Shaping a helical minibinder against a DUF7683 domain

The surface this binder covers, on a DUF7683 domain-containing protein, is a stretch of beta strands bordered by loops. It mixes aromatic and aliphatic side chains with charged ones.

The target's sequence is: MKIIRVLEVWEKGMEGGFVGTLPLSNELPLDFLYSLFAAEQDKPDPEMKLSYLLDEARLEALQPFVEQAVDFSQFDYILSAHGVPDYE

The binder, 92 residues long, starts as: SNLNRRRLFRLIDDINDFIDYLKDNREDFEEMQDEVDDFIEFVLEKAADIPGFARNLVEELIDEFKGLPADGVINGLEGLIDFLREFWKESQ

The predicted pose of the binder on its target:
Amino acid sequence: MKIIRVLEVWEKGMEGGFVGTLPLSNELPLDFLYSLFAAEQDKPDPEMKLSYLLDEARLEALQPFVEQAVDFSQFDYILSAHGVPDYE
Amino acid sequence: SNLNRRRLFRLIDDINDFIDYLKDNREDFEEMQDEVDDFIEFVLEKAADIPGFARNLVEELIDEFKGLPADGVINGLEGLIDFLREFWKESQ
Repeated sequence: MKIIRVLEVWEKGMEGGFVGTLPLSNELPLDFLYSLFAAEQDKPDPEMKLSYLLDEARLEALQPFVEQAVDFSQFDYILSAHGVPDYE
Repeated sequence: SNLNRRRLFRLIDDINDFIDYLKDNREDFEEMQDEVDDFIEFVLEKAADIPGFARNLVEELIDEFKGLPADGVINGLEGLIDFLREFWKESQ
């Protein structure tokens, strides 16, 4: 199994639905990503497998690794990892 | 909270995707045990991020189907999804 990283796009609000995902570049270093969220971890997550709600500053920090435009005023963004099967 | 709802939705979606993968590759299941084990650990790590949710409870449910033939594992993962949905409803 391999891990792919995305930004999940959600409608705002308690009943907001899942809109879709924005792929993150394979060039995003794991240690950069970990350091970006290190102060907010109650429990160590060295492989960054958990989901993290983004504030505006973190969304801007990740923008270089996202080809699509983002709009923090209209959507919530969650950094997420998904396990996908290894194919030969 | 809203983040926890979103986390649970995505975890269920990941489990469904893995179920589909197992169904599509049933003939190779005996060769996939390392992938199944890795996915289980991924589920346990993601579930631990949900407040009020005990990793050991999910482990107990998984122990009921881990090591079964392909259809047993598939059915077990489908049951795990049902458990996760009911957990959310009961934790309101």

Every structure and every change in binding described here is a computed prediction rather than a measurement. All substitutions are in the binder, and each mutant is built on the running best and compared with it.

What do you suppose Asp13→Glu does to recognition of the target? Predicted recognition improves, and the mutant becomes the running best. The starting design cannot be placed reliably on the target, whereas this one can. Yet Glu13, in helix 1, makes no lasting contact there, so the contacts do not explain the gain.

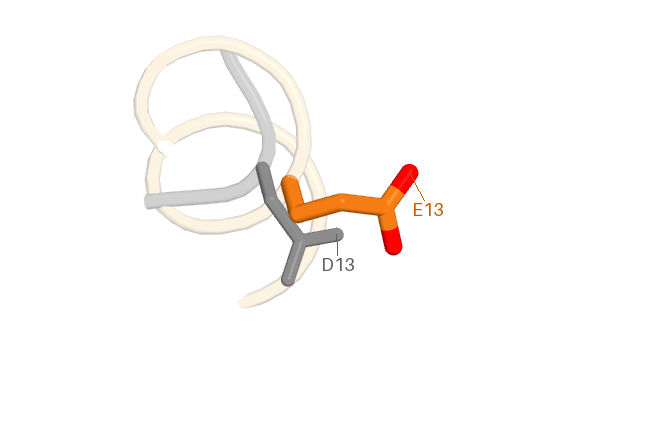
Asp13→Glu, with the old side chain gray and the new one orange; target residues, blue in close-ups, are too distant to appear here. In every panel, a dashed line is a polar contact in that particular model; some don't hold up in repeat predictions, and the text doesn't count them.

Assuming Arg10→Glu + Asp14→Glu were built, would it beat the running best? Probably not; it is predicted to fall far short, with no dependable placement, and is dropped. In helix 1, Arg10 lies against the target's Trp10 and Phe18 and forms a salt bridge with its Glu8, while both Arg10 and Asp14 hydrogen-bond to its His82. An acid facing Glu8 plausibly turns attraction into repulsion, though this mutant cannot separate the two substitutions.

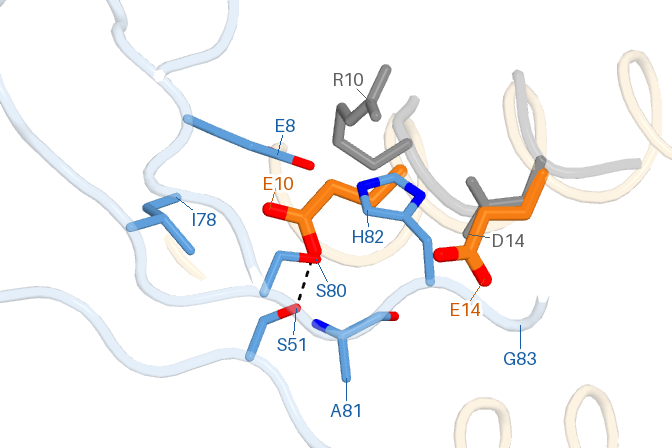
Arg10→Glu + Asp14→Glu, near the target's Glu8, Ile78, His82 and Gly83.

Is it fair to say that Phe9→Glu + Tyr21→Glu outperforms the running best? No, it is predicted to underperform and is set aside. Both substitutions replace helix 1 rings with acids. Position 9 keeps the target's Trp10 but loses its Phe18, and position 21 trades the target's Pro85 for contact and a hydrogen bond with its Tyr87. The binder's Lys46 also loses a hydrogen bond. The new bond probably cannot repay the lost nonpolar contact.

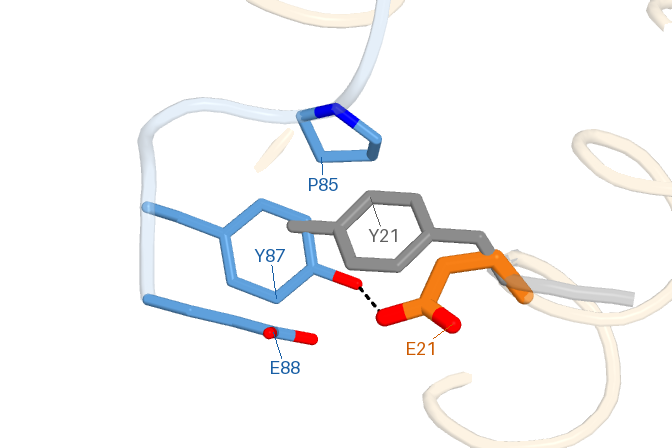
Tyr21→Glu beside the target's Pro85, Tyr87 and Glu88.

What does Asn2→Tyr + Phe42→Gln do to binding? It severely impairs predicted binding, leaving no credible complex, and is discarded. Asn2, in helix 1, had hydrogen-bonded to the backbone of the target's Gly13 and touched its Met14. Phe42, in helix 2, had nestled among the target's Met1, Ile3, His82 and Gly83. Polar glutamine may fill that site poorly, but either substitution could be responsible.

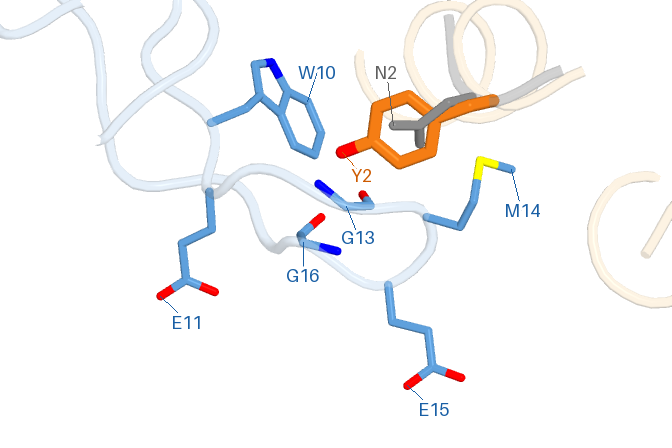
Asn2→Tyr, overlaid on the earlier design's pose, near the target's Gly13 and Met14.

Is Glu35→Asp a stronger or weaker binder than the running best? Neither; it is predicted to be about on par, so Glu35 stays. This helix 2 acid hydrogen-bonds to the backbone of the target's Asp86, and the shorter aspartate bonds to that of its Met1 instead, apparently an even exchange.

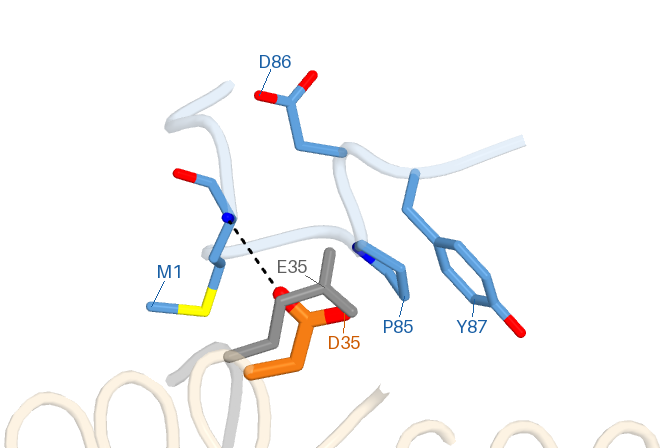
Glu35→Asp among the target's Met1, Pro85, Asp86 and Tyr87.

How, does Glu13→Asp + Phe42→Tyr fare? Far worse in the prediction, and it is not kept. The binder no longer settles on the target. Tyrosine adds a hydroxyl that may crowd the site around the target's Ile3 and His82. But position 13 also reverts to the aspartate of the equally unsettled starting design, so we cannot single out the tyrosine.

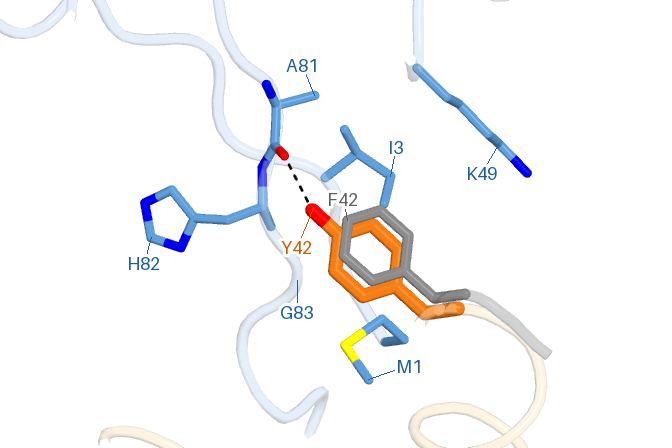
Phe42→Tyr with the target's Met1, Ile3, His82 and Gly83.

How might Tyr21→Ile + Lys46→Ile affect recognition? Modelled recognition suffers badly, the binder's placement becomes uncertain, and the running best stands. Tyr21 had rested on the target's Pro85, while Lys46, in helix 2, had hydrogen-bonded to the target backbone at Lys49 and Ala81. Isoleucine offers neither a flat ring nor a side-chain hydrogen-bond donor, and either loss could matter.

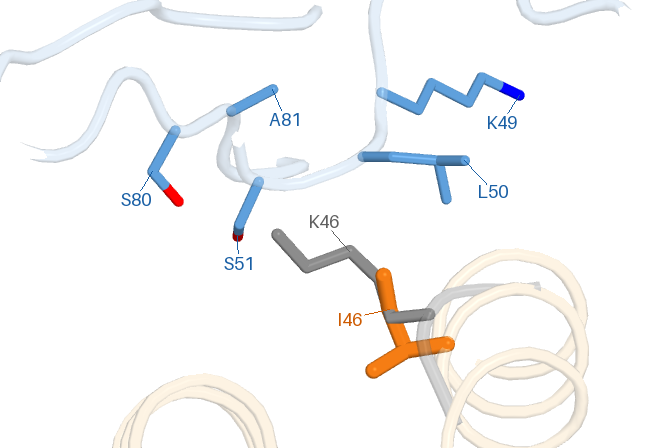
Lys46→Ile, overlaid on the earlier design's pose, near the target's Lys49, Leu50 and Ala81.

If we built Asn2→Trp, would it beat the running best? Probably not; it is expected to fall short, so Asn2 stays. Tryptophan touches the target's Met14 and Leu53 but gives up the hydrogen bond to its Gly13. Nearby, the binder's Arg5 loses its bond to the target's Gly16 backbone, and Arg6 its packing against the target's Asp76. Bulk here seems to disturb several polar contacts at once.

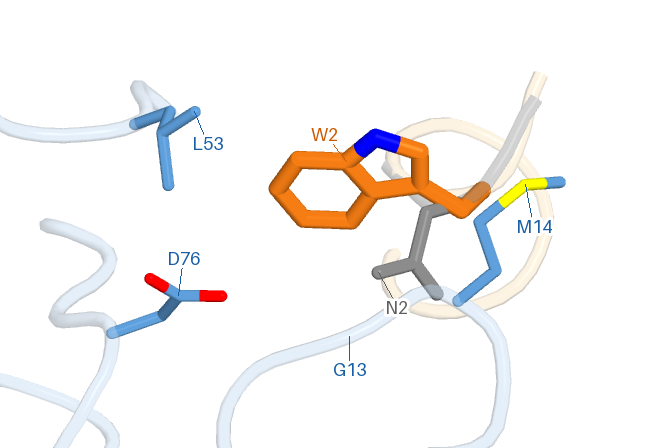
Asn2→Trp beside the target's Gly13, Met14, Leu53 and Asp76.

Can we say that Asp14→Glu alone outperforms the running best? Yes, in the prediction it does, and it is carried forward. Aspartate hydrogen-bonded to the target's His82, whereas the longer glutamate reaches the backbone of its Gly83. The binder's Glu35 gains contact with the target's Met1, although Lys46 loses its bond to the target's Lys49. The extra reach seems useful, which points to Arg10→Glu as the problem in the earlier pair.

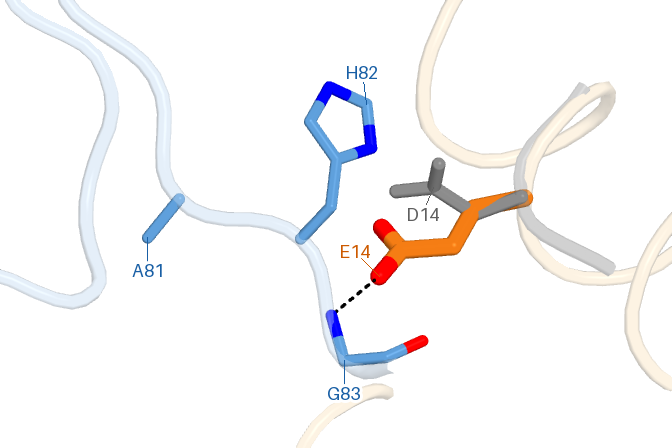
Asp14→Glu next to the target's Ala81, His82 and Gly83.

What happens to binding with Arg10→Glu + Phe42→Tyr? Computed binding is greatly impaired, no reliable arrangement emerges, and the mutant is dropped. It removes the arginine paired with the target's Glu8 and alters a ring whose target neighbours now also include Lys49 and Ala81. Charge repulsion and an awkward hydroxyl are both plausible causes, but neither is tested alone.

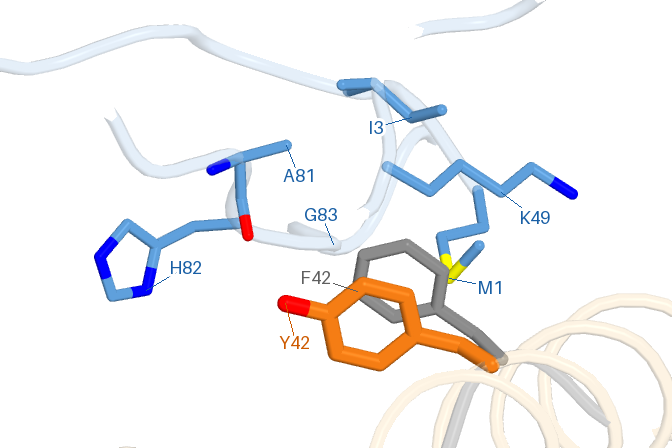
Phe42→Tyr, overlaid on the earlier design's pose, amid the target's Met1, Ile3, Lys49 and His82.

Does Arg6→Val + Lys46→Val bind more strongly or more weakly? Much more weakly, by prediction, with no clear seat on the target, so both originals stay. Arg6, in helix 1, had lain against the target's Trp10 and Ile78, formed a salt bridge with its Asp76 and hydrogen-bonded to its Glu11 backbone. Lys46 had bonded to the target's Ala81 backbone. Short, uncharged valines presumably cannot do this work.

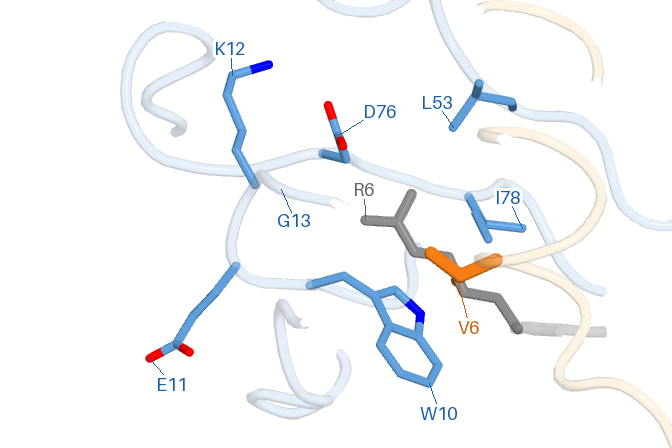
Arg6→Val facing the target's Trp10, Glu11, Asp76 and Ile78.

How does Leu3→Phe + Tyr21→Trp fare against the running best? It is predicted to fare better, and both substitutions are kept. In helix 1, Leu3 touched only the target's Ile78; phenylalanine also reaches its Ser51, Tyr52 and Leu53. Trp21 spans the target's Pro85 and Tyr87, and the binder's Phe18 joins it on Pro85. Broader packing, from either ring or both, seems to outweigh two costs: the binder's Glu45 loses a salt bridge to the target's Lys49, and the binder's Arg55 nears the target's like-charged Lys43.

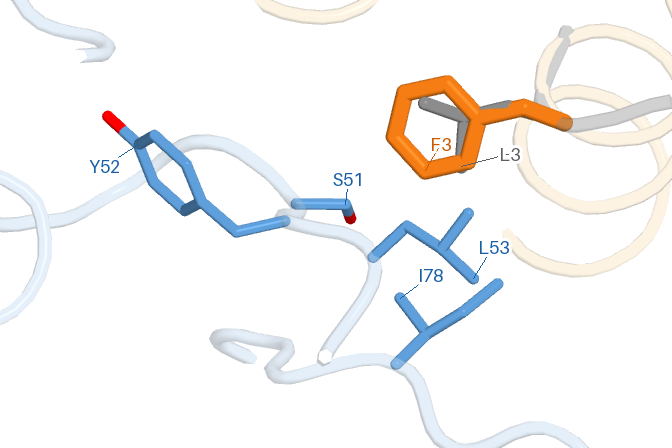
Leu3→Phe with the target's Ser51, Tyr52, Leu53 and Ile78.

What effect would you expect Phe9→Met + Arg10→Glu to have on recognition? Predicted recognition suffers heavily, the complex loses definition, and the mutant is discarded. Both original residues lean on the target's Trp10 and Phe18, and Arg10 also pairs with its Glu8. Methionine may contribute, but every mutant carrying Arg10→Glu has done far worse, which strengthens the case against reversing that charge.

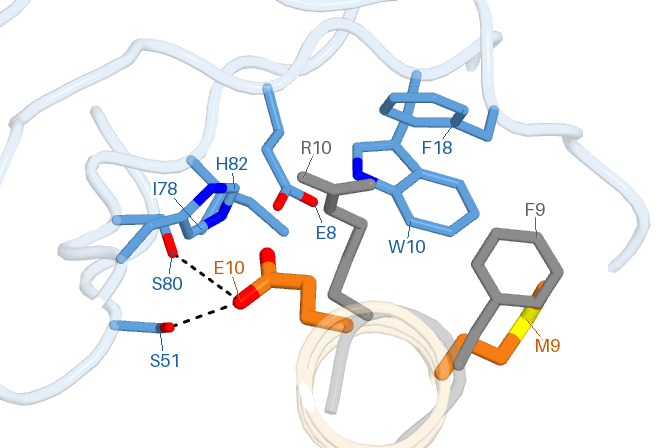
Phe9→Met + Arg10→Glu near the target's Glu8, Trp10 and Phe18.

Would Glu35→Asp, built on the present running best, beat it? Probably not; they are predicted to be about even, and Glu35 remains. Aspartate keeps the hydrogen bonds to the target backbone at Met1 and Asp86 but no longer packs against Pro85, Asp86 or Tyr87. The binder's Asp38 gains contact with Met1, perhaps offsetting that loss.

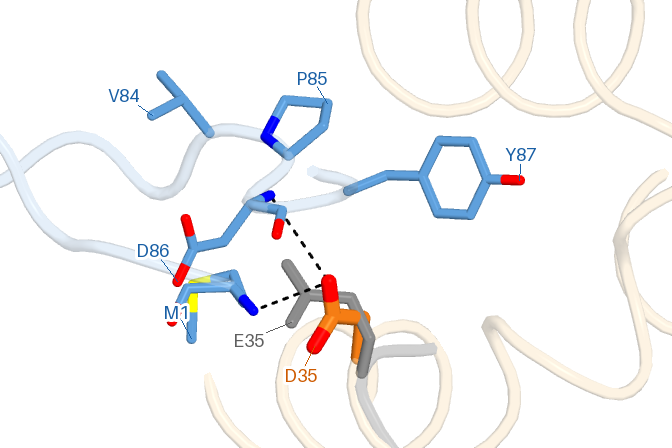
Glu35→Asp beside the target's Met1 and Val84 through Tyr87.

Is it true that Phe18→Tyr + Glu90→Gln outperforms the running best? As modelled, yes, and both are carried forward. The binder's Tyr18, in helix 1, rests on the target's Pro85 just as phenylalanine did, and position 90, in helix 4, has no persistent target contact before or after. The contacts leave this gain unexplained.

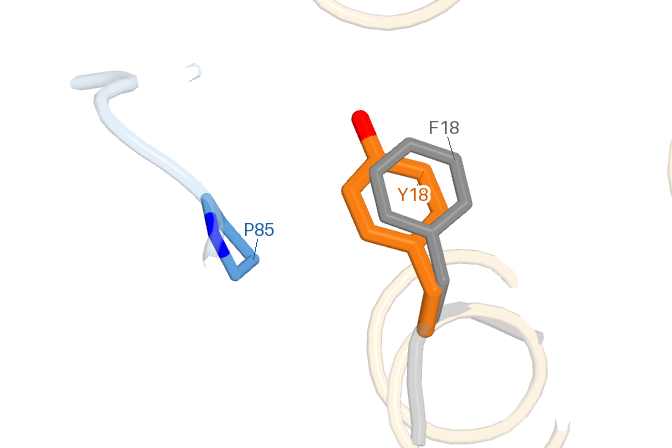
Phe18→Tyr beside the target's Pro85.

What does Tyr18→Leu + Asp28→Val do to binding? It impairs predicted binding and is not adopted. Position 18 lets go of the target's Pro85, and position 28, in a loop, of its Tyr87. The binder's Glu31 and Glu35 also lose contacts with Tyr87 and Pro85 respectively, though its Phe39 gains the target's Val84. A looser hold on this target loop is the likely cost.

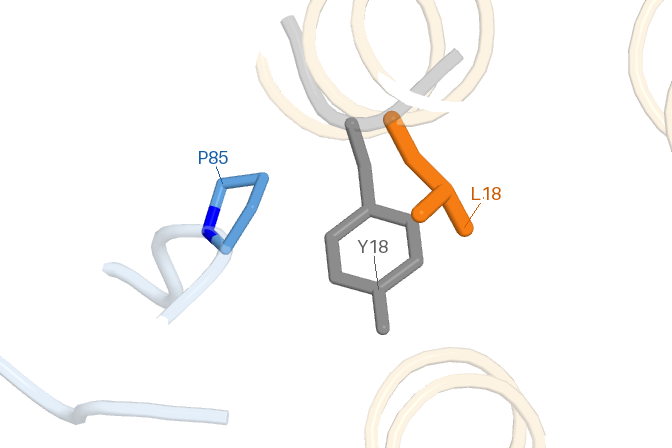
Tyr18→Leu with the target's Pro85.

Is Glu35→Asp + Val43→Ala stronger or weaker than the running best? Neither; computed binding is about level, and the running best stands. Aspartate again preserves the bonds to the target's Met1 and Asp86 while losing touch with its Pro85. Position 43, in helix 2, makes no regular target contact as either residue, which may be why trimming it is tolerated.

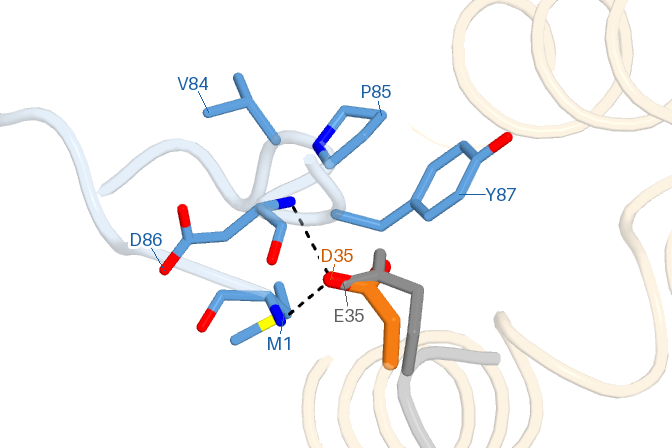
Glu35→Asp near the target's Met1, Pro85 and Asp86.

Could you say briefly how Asn4→Leu + Pro51→Leu fares? It fares better in the prediction and becomes the running best. Neither position engages the target consistently, before or after, and the binder's Arg5 even loses its bond to the target's Gly16. Leucine suits helices better than asparagine or proline, so helices 1 and 2 may be steadier, but the contacts offer no explanation.

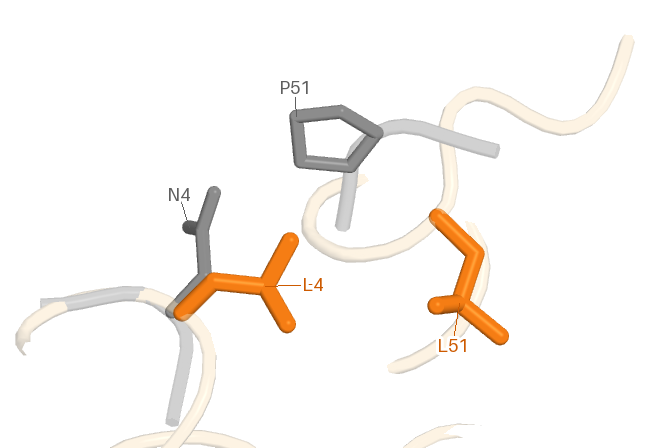
Asn4→Leu + Pro51→Leu, with no target residue near enough to draw.

That mutant is the best overall, with a confidently modelled interface and far better predicted binding than the start. It carries Leu3→Phe + Asn4→Leu + Asp13→Glu + Asp14→Glu + Phe18→Tyr + Tyr21→Trp + Pro51→Leu + Glu90→Gln.

Its sequence is: SNFLRRRLFRLIEEINDYIDWLKDNREDFEEMQDEVDDFIEFVLEKAADILGFARNLVEELIDEFKGLPADGVINGLEGLIDFLREFWKQSQ

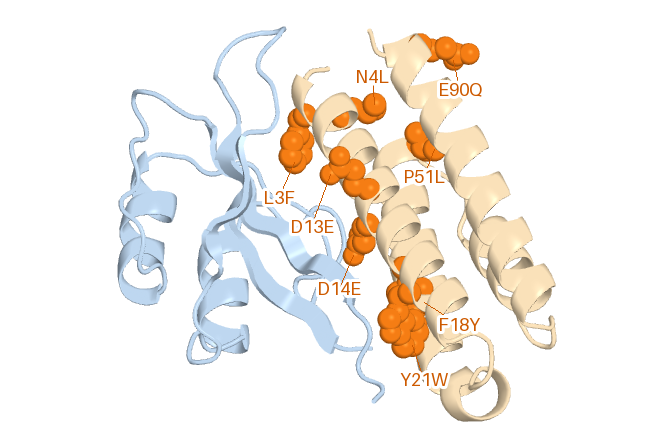
The final complex, with the target pale blue, the binder pale orange and side chains that differ from the start as orange spheres.

So what does this target want from a binder? Along helix 1, the predictions favor arginines at 6 and 10, which pair with the target's Asp76 and Glu8 while lying against its Trp10. They favor a small hydrogen-bonding residue at 2, glutamate at 14 to reach the target backbone, and glutamate at 13 for reasons unknown. Aromatic rings appear to suit position 3, by the target's Tyr52 and Ile78; position 9, on its Trp10 and Phe18; and positions 18 and 21, along its Pro85 loop.

Along helix 2, they favor keeping phenylalanine at 42, lysine at 46 and either acid at 35. They disfavor bulk at 2 and mutants that put an acid at 10, shorten the basic side chains at 6 and 46, make 42 more polar or strip rings from the interface. Because most of those substitutions come in pairs, their individual effects remain inferences.